Interviewer: A patch where charged and polar side chains lie among greasy ones is awkward to cover, because a binder has to bury the grease without stranding polar groups away from water. That is the problem on this STAS/SEC14 domain-containing protein from Gammaproteobacteria, and the binder is a nanobody.

The target sequence is: MQKRQTKAYQIQQIDQVLWVQVFGVSTLLGTEEYVRDFRTLVAPATAKPWAVVLDIRQWQPSPAQALELLKQNSVWAIANNLHHVELLLPTDELLTWQYLKATEVQKPAYLTRHIAEDEASARQFLQAAGYLKGAD

The starting nanobody is: EVQLVESGGGVVQPGGSLRLSCVASRIDLSDVSVAWYRQTPGNQRDWLATILPPGRTYYADSVKGRFTVSRDNAKNTVYLQMNSLRPEDTALYYCRDSDYLYWGQGTLVTVSS

This is the structural model for those sequences.
């Protein structure tokens, strides 16, 4: 089990799930560090299908170059066996639209995405689909 | 642009059955996963069931064994068959595909004696 925590994000790998929580203002440099940590932490899981829980409820506006890095990280994750996304979205509709548009990529038929209202809801699918070992 | 329309809701007694439909325009549901959710007043939407393009299905524990999700590609429709309905299944039911992030109007299911 590996975990990284900064002022801007927290990433933890458990079973076949990468738990990602983003806080604060995103800069290009901070996004480069985020992508590096993201890929480092998930690397042991990429030989098999894995899922990400992406909690962007506290995500802040990002410059265009940082958004492009996030898009490229989505391409990388899909190329490296990402099969499912549980997405926790901010209440701000403009931020939600900015994120979703910036990270829109061509998806294979096996990739699924749910909008989760909270972490408990996200865990239900992840357990049912076998990304997480049994409940608590 | 993309629109999923839920239908088939209604009033049913406990122990009864209903079949909900999720019909798409402008996209081919055979290429995406489709999920069903429900919402009661004052609460968040709960995930119920998901069907993947090849047809594999997953269910939340609260509905497993009672609800069945299925797909009819010729009609571009996903169904939720709900059996052994209980009063706590009373809710507004929604469907979404994996690529569409907005909610439709939903279809109301009321389970009461």
């Amino acid at each position: 089990m590996q975990k990284r925590q900064t002022k801007a994000y927290q990433i933890q790998q458990i079973d076949q799930v990468l738990w990602v929580q983003v806080f604060g203002v995103s800069t290009l440099l901070g996004t480069e560090e985020y992508v590096r940590d993201f890929r480092t932490l998930v690397a042991p899981a990429t030989a098999k299908p894995w899922a990400v829980v992406l909690d962007i409820r506290q995500w802040q506006p990002s410059p265009a170059q940082a958004l492009e890095l996030l898009k490229q990280n989505s391409v990388w994750a899909i190329a490296n066996n990402l099969h499912h996304v549980e997405l926790l979205l901010p209440t701000d509709e403009l931020l939600t639209w900015q994120y979703l548009k910036a990270t829109e990529v061509q998806k294979p038929a096996y990739l699924t995405r749910h909008i989760a209202e909270d972490e408990a809801s996200a865990r239900q699918f992840l357990q049912a689909a076998g990304y997480l070992k049994g409940a608590d | 642009e993309v629109q999923l329309v839920e239908s088939g809701g209604g009033v049913v007694q406990p122990g009864g059955s209903l079949r909900l439909s999720c019909v798409a325009s402008r996209i081919d549901l055979s290429d995406v996963s489709v999920a069903w959710y429900r919402q009661t007043p004052g609460n968040q939407r709960d995930w119920l069931a998901t069907i993947l393009p090849p047809g594999r299905t997953y269910y939340a524990d609260s509905v497993k064994g009672r609800f069945t999700v299925s797909r009819d590609n010729a009609k571009n429709t996903v169904y939720l068959q709900m059996n052994s309905l209980r009063p706590e299944d009373t809710a507004l039911y929604y469907c979404r595909d994996s690529d569409y992030l907005y909610w439709g109007q939903g279809t109301l299911v009321t389970v009461s004696s």

Numbering runs sequentially along each chain, with no antibody scheme. Where does the nanobody sit?

Designer: It covers a target strand, Thr112 to Ile115, the following loop with Glu117, and a helix carrying Phe125. All structures and binding effects here are computed predictions, not laboratory measurements. Each mutant is compared with the parent, the best design so far.

Interviewer: Take Asp31Trp in CDR1, Pro53Leu in CDR2 and Leu101Val in CDR3 together.

Designer: Predicted affinity decreases. In the parent, Asp31 has no steady partner, Pro53 grazes the target's Ala109, and Leu101 rests on its Leu100 and Ile115. The mutant has no reliable pose, and no single change can be blamed.

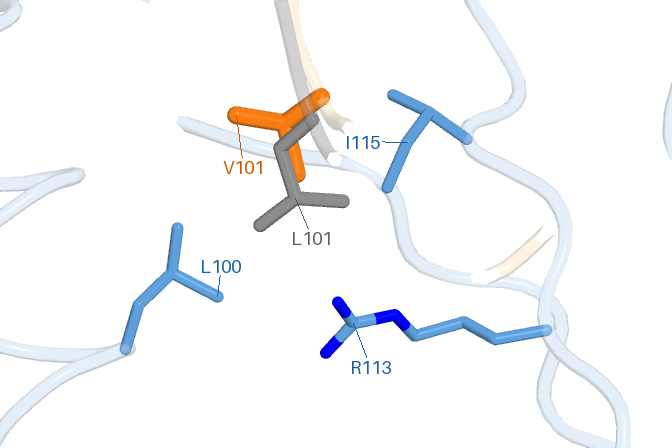
Leu101Val near target Leu100, Arg113 and Ile115, with the old side chain gray, the new one orange and target residues blue. The close-ups each come from a single predicted structure, whose polar contacts are dashed; some don't hold up in repeat predictions, and the text doesn't count them.

Interviewer: What about Arg96Tyr, in CDR3?

Designer: It is predicted to diminish binding sharply. Arg96 lies against the target's Ile115, and with tyrosine the model cannot place the nanobody confidently. A stiff, neutral ring may be a poor substitute for a flexible, positively charged chain.

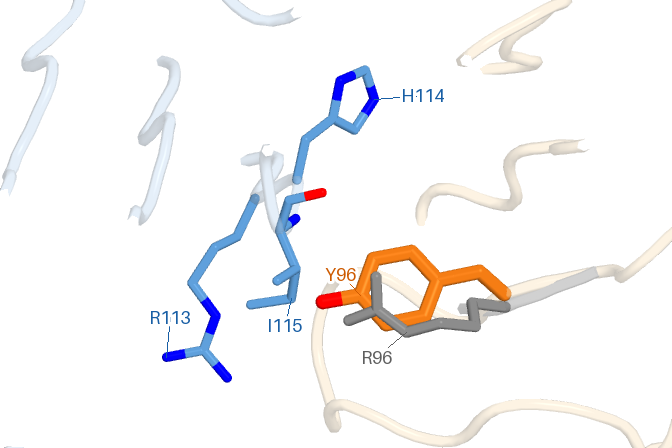
Arg96Tyr laid onto the parent's pose, near target Arg113, His114 and Ile115.

Interviewer: And Asp31Glu with Tyr58Gly and Arg96Phe?

Designer: Predicted affinity decreases greatly, and no dependable pose emerges. Glycine removes the CDR2 ring that covers the target's Phe125, Ala128 and Ala129, while Arg96 again gives way to an aromatic. Either could be costly, but their effects cannot be separated from each other or from Asp31Glu.

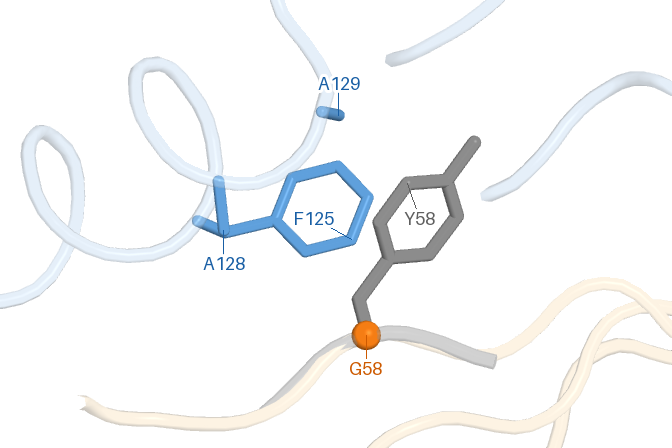
Tyr58Gly laid onto the parent's pose, near target Phe125, Ala128 and Ala129.

Interviewer: How does the combination of Asp31Gln, Thr50Ser and Arg96Gly fare?

Designer: It is predicted to diminish binding severely, leaving the placement uncertain. In the parent, CDR2's Thr50 hydrogen-bonds to the target's His114 and touches Phe125. Serine keeps the hydroxyl but lacks the methyl, and glycine strips position 96 of its side chain. The individual costs are unknown.

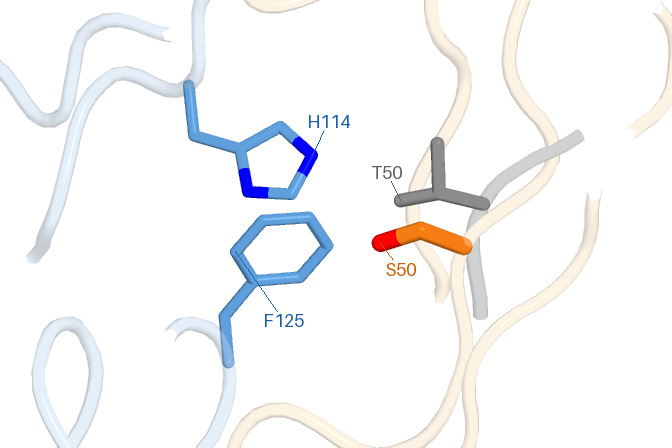
Thr50Ser beside target His114 and Phe125.

Interviewer: What does Leu52Met do, in CDR2?

Designer: It is predicted to boost binding, and this mutant becomes the parent. Methionine leans on the target's Thr112 as leucine does. The binder's Leu101 also reaches target Leu87 and its Trp103 reaches Ile115, although Thr50 leaves Phe125. An unbranched chain may let the surfaces settle together more comfortably.

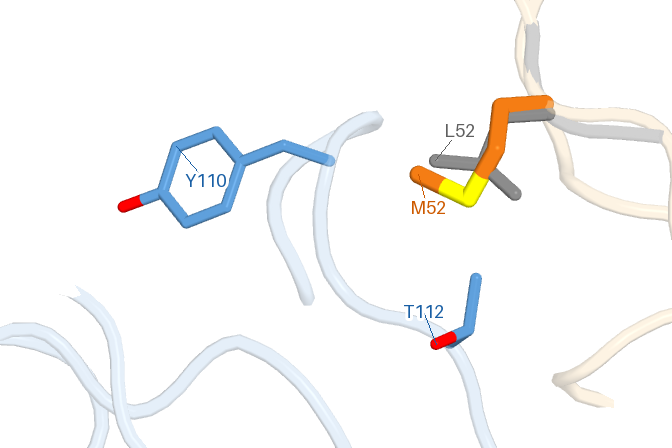
Leu52Met beside target Tyr110 and Thr112.

Interviewer: And Met52Glu at the same position?

Designer: Predicted affinity decreases. Glutamate still touches the target's Thr112, perhaps burying charge without a polar partner. The binder's Arg96 gains a hydrogen bond to the Ile115 backbone, but Tyr37 loses its own, Ser33 leaves Thr112, and Trp47 leaves His114.

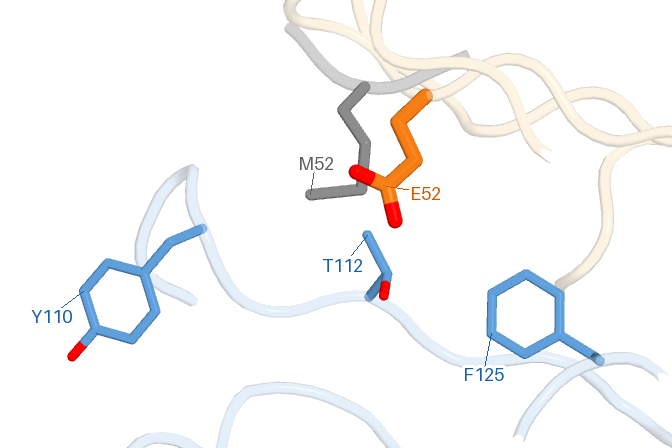
Met52Glu near target Tyr110, Thr112 and Phe125.

Interviewer: What happens with Arg96Leu?

Designer: There is a large decrease in predicted affinity, with no trustworthy pose. Leucine would seem a natural neighbor for the target's Ile115. Since tyrosine also fares badly, I infer that arginine supplies more than greasy contact, probably charge or hydrogen bonding.

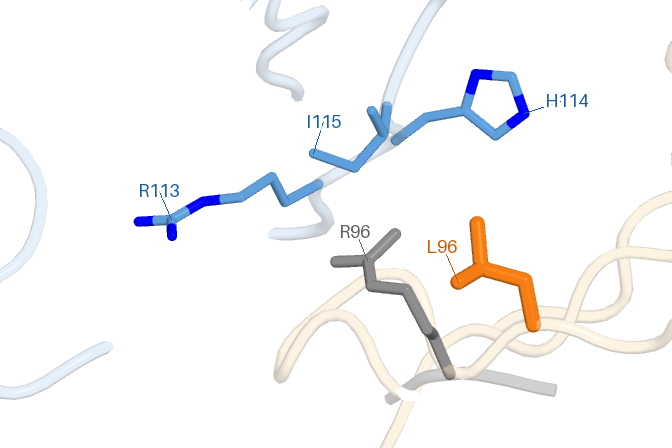
Arg96Leu near target Arg113, His114 and Ile115.

Interviewer: How about Met52Thr?

Designer: That is predicted to diminish binding. The shorter side chain only brushes the target's Thr112, so reach may matter here. The binder's Tyr37 loses its bond to the Ile115 backbone, Tyr58 leaves Ala128, and Leu101 leaves Leu87, although Arg45 now meets Glu117.

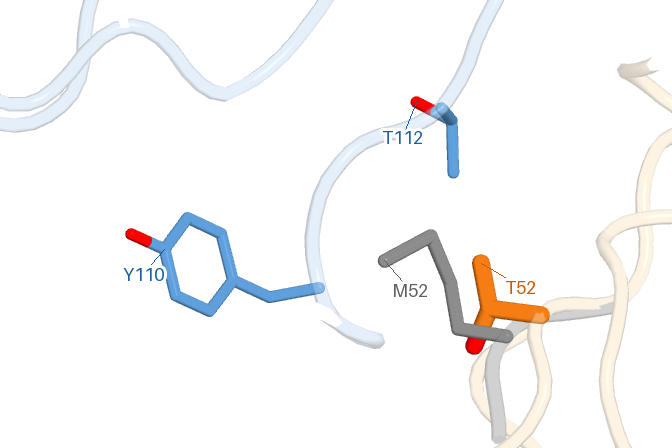
Met52Thr beside target Tyr110 and Thr112.

Interviewer: What comes of Tyr102Trp, in CDR3?

Designer: Predicted affinity is essentially unchanged, so the parent stays. Tyrosine rests on the target's Trp97, and tryptophan keeps that contact while also touching Glu93. Extra contact area evidently need not pay.

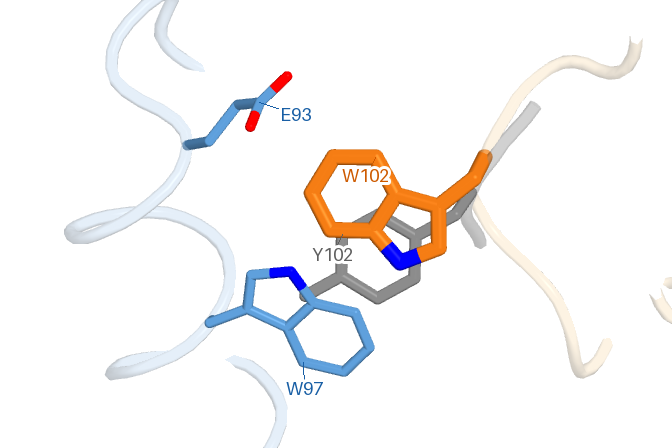
Tyr102Trp beside target Glu93 and Trp97.

Interviewer: Now take Met52Glu, Thr57Ile and Ser98Asn together.

Designer: Predicted affinity increases, and all three changes carry forward. The pose shifts. In CDR3, Ser98 contacts the target's Thr112 and Arg113, whereas Asn98 hydrogen-bonds to His114 and pairs its backbone with that of Ile115. The binder's Glu52 and Ser33 also hydrogen-bond to His114, whose ring can both donate and accept. Position 57 has no steady partner either way.

Glu52 alone lowers predicted affinity, so its value seems to depend on context, perhaps on reaching that histidine. No one change can take the credit.

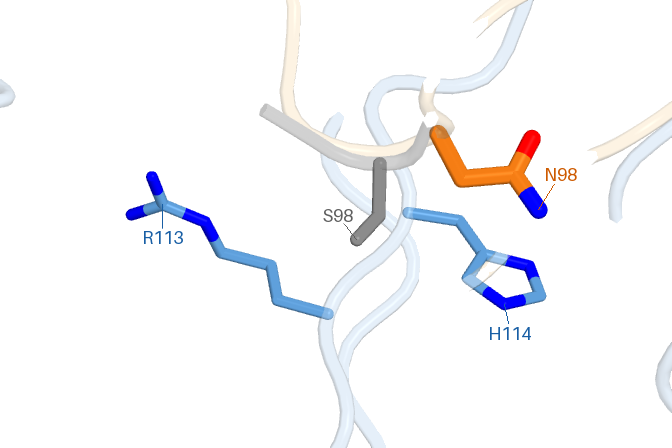
Ser98Asn near target Arg113 and His114, with the old binder laid onto the new pose.

Interviewer: What about Asn98Thr, Leu101Asp and Tyr102Trp?

Designer: Together they are predicted to diminish binding drastically, and the pose becomes unreliable. Threonine removes the amide that meets the target's His114, aspartate puts charge where leucine touches target Thr96 and Ile115, and tryptophan cannot offer the hydroxyl of Tyr102, now bonded to Glu93. Each is a plausible contributor.

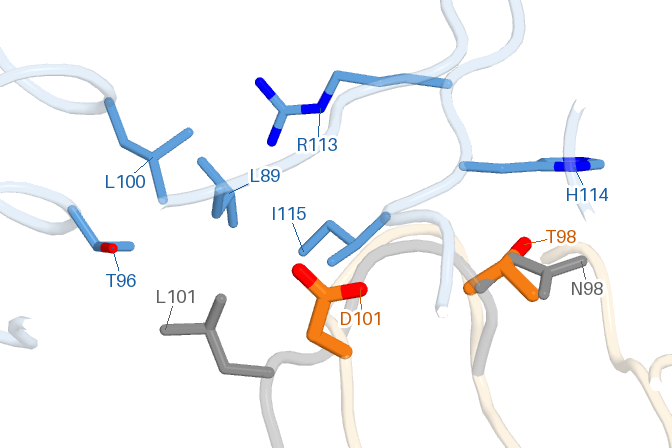
Asn98Thr and Leu101Asp laid onto the parent's pose, near target Leu89, Thr96, Leu100, Arg113, His114 and Ile115.

Interviewer: And Asp99Asn, in CDR3?

Designer: Predicted affinity decreases steeply. Asp99 forms salt bridges with the target's Lys107 and Arg113, while neutral asparagine only hydrogen-bonds to the Arg113 backbone. The binder's Asn98 also loses its bond to His114, and Arg96 replaces Arg45 in pairing with Glu117. The two side chains are so alike in shape that the lost charge is the likeliest cause.

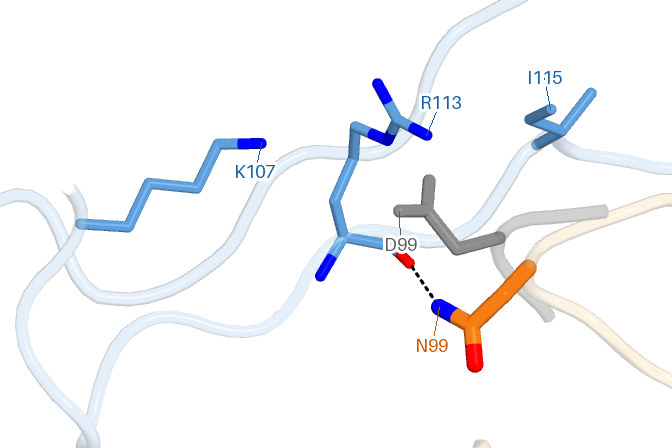
Asp99Asn near target Lys107, Arg113 and Ile115.

Interviewer: What does Thr50Ala do?

Designer: It is predicted to diminish binding greatly. Alanine still touches the target's Phe125, but the binder's Glu52 trades Thr112 for Phe125, and Asp99 loses its salt bridge to Arg113. Threonine's branched side chain may help hold the surrounding interface in register.

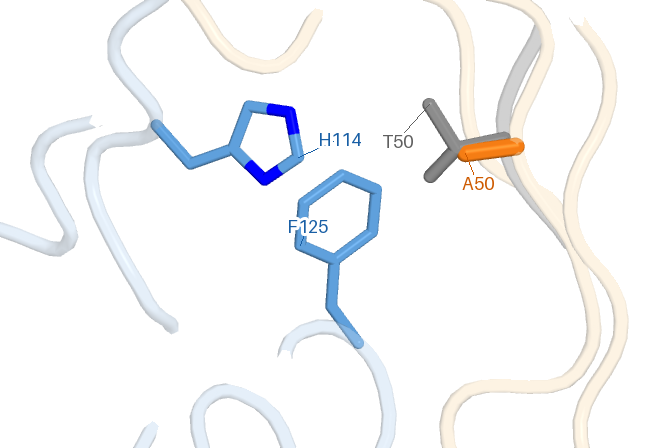
Thr50Ala beside target His114 and Phe125.

Interviewer: How does Ser33Trp fare, in CDR1?

Designer: Predicted affinity decreases by a wide margin, and the model finds no convincing arrangement. Serine's small hydroxyl bonds to the target's His114. A bulky indole probably both removes that bond and crowds the strand.

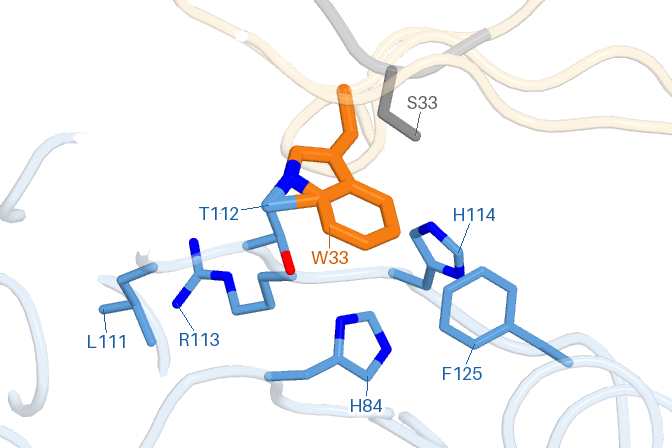
Ser33Trp among target His84, Leu111, Thr112, Arg113, His114 and Phe125.

Interviewer: And Tyr59Trp, in CDR2?

Designer: A large decrease in affinity is predicted. Either ring just skims the target's Ala128, and the only other difference is that the binder's Trp103 gains contact with Glu117. The contacts do not explain this result.

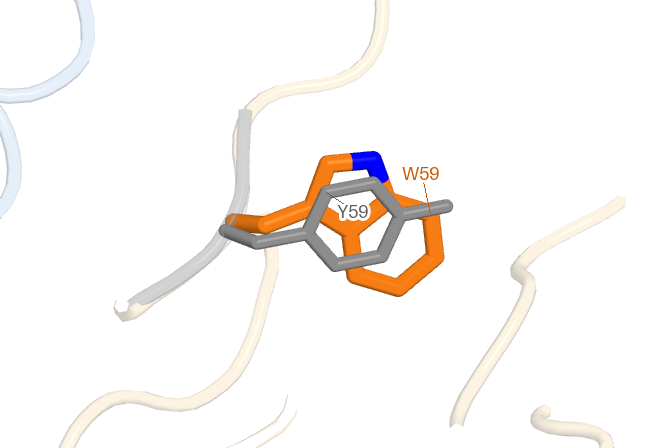
Tyr59Trp, with no target residue close enough to be drawn.

Interviewer: What happens with Leu101Ala?

Designer: It is predicted to boost binding, giving a new parent. Alanine keeps contact with the target's Ile115 and gives up target Thr96. The binder's Asp99 gains a backbone hydrogen bond to Arg113, Asn98 loses its bond to His114, and Arg96 takes over the Glu117 salt bridge from Arg45. That handover also occurs with Asp99Asn, so it cannot alone explain the gain. A smaller side chain may let CDR3 sit better along the strand.

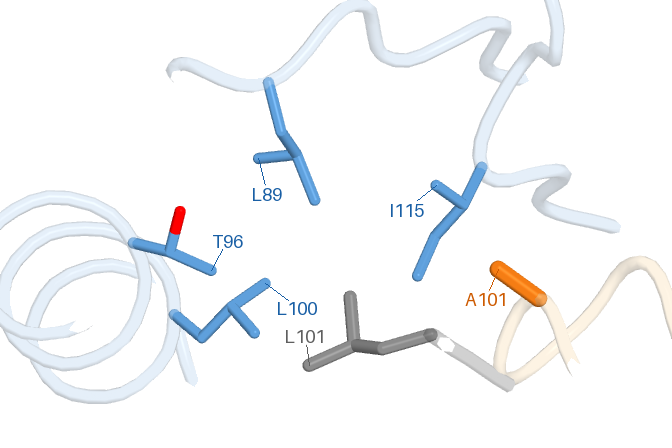
Leu101Ala near target Leu89, Thr96, Leu100 and Ile115.

Interviewer: Consider Thr50Leu with Arg96Tyr and Asn98Ser.

Designer: The set is predicted to diminish binding heavily, with no credible pose. Arg96 now bonds to the target's Ile115 backbone as well as pairing with Glu117, and tyrosine cannot form that salt bridge. This fits its earlier showing, though extra bulk beside target Phe125 and a shorter side chain beside His114 may also contribute.

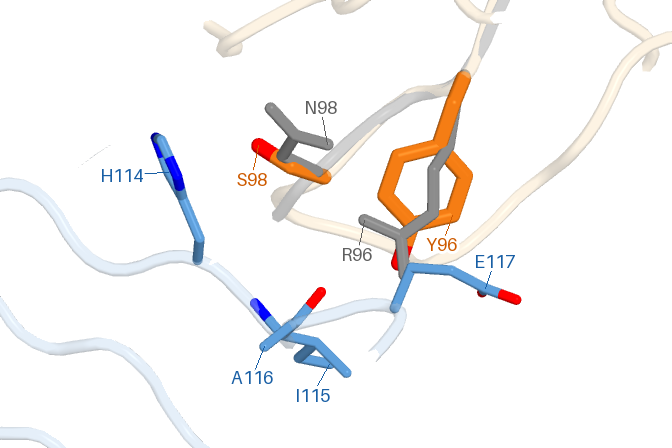
Arg96Tyr and Asn98Ser laid onto the parent's pose, near target His114, Ile115, Ala116 and Glu117.

Interviewer: What about Glu52Asp, Asn98Gly and Asp99Asn?

Designer: Predicted affinity decreases sharply, and the pose shifts. The shorter Asp52 keeps the target's Thr112 but loses the bond to His114, as does the binder's Ser33. Gly98 gives up His114 and the backbone pairing with Ile115, and both it and Asn99 bond to Arg113. The network around the histidine unravels, although Asp99Asn is already costly alone in an earlier parent.

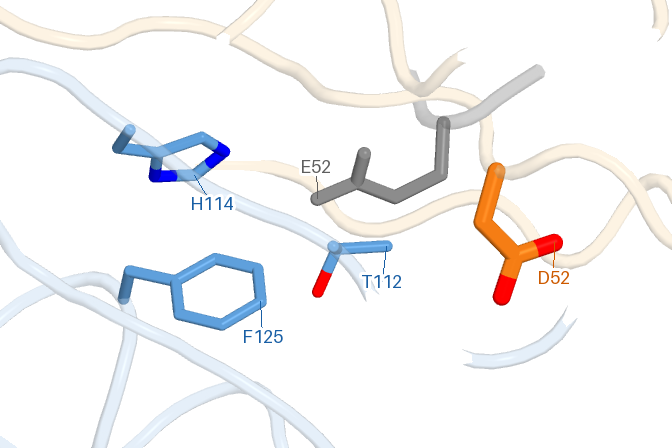
Glu52Asp near target Thr112, His114 and Phe125.

Interviewer: Which design comes out best overall?

Designer: The one carrying Leu52Glu, Thr57Ile, Ser98Asn and Leu101Ala. Its predicted affinity increases greatly over the start, and its interface is modelled with confidence.

Its sequence is: EVQLVESGGGVVQPGGSLRLSCVASRIDLSDVSVAWYRQTPGNQRDWLATIEPPGRIYYADSVKGRFTVSRDNAKNTVYLQMNSLRPEDTALYYCRDNDYAYWGQGTLVTVSS

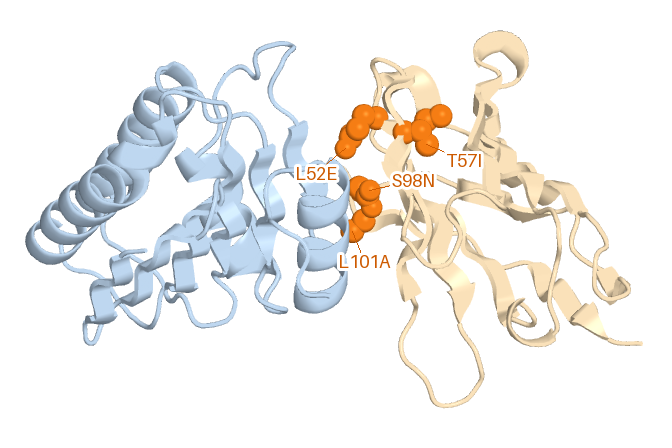
The whole final complex, with the target pale blue, the binder pale orange and side chains that differ from the start as orange spheres.

Interviewer: So what does this target want from a binder?

Designer: The predictions favor polar recognition of the strand and aromatic cover for the helix. Around the target's His114, they favor a small hydroxyl at binder position 33, with Glu52 and Asn98 in combination. Asn98 also pairs with the Ile115 backbone. Position 96 wants arginine, which bonds to that backbone and pairs with Glu117. Position 99 prefers aspartate near the target's basic residues, though only a backbone bond to Arg113 shows in the final design. Position 101 does better with alanine than leucine against Ile115.

On the helix, the binder's Trp47 and Tyr58 cover Phe125 and Ala128, with Thr50 also against Phe125, while framework Tyr37 and Trp103 meet Glu117. Of these helix contacts, only Thr50 is tested alone.

The predictions argue against neutralizing positions 96 or 99, shrinking Thr50 to alanine, or putting tryptophan at 33 or 59. They also disfavor threonine at 52, and glutamate there without the accompanying changes.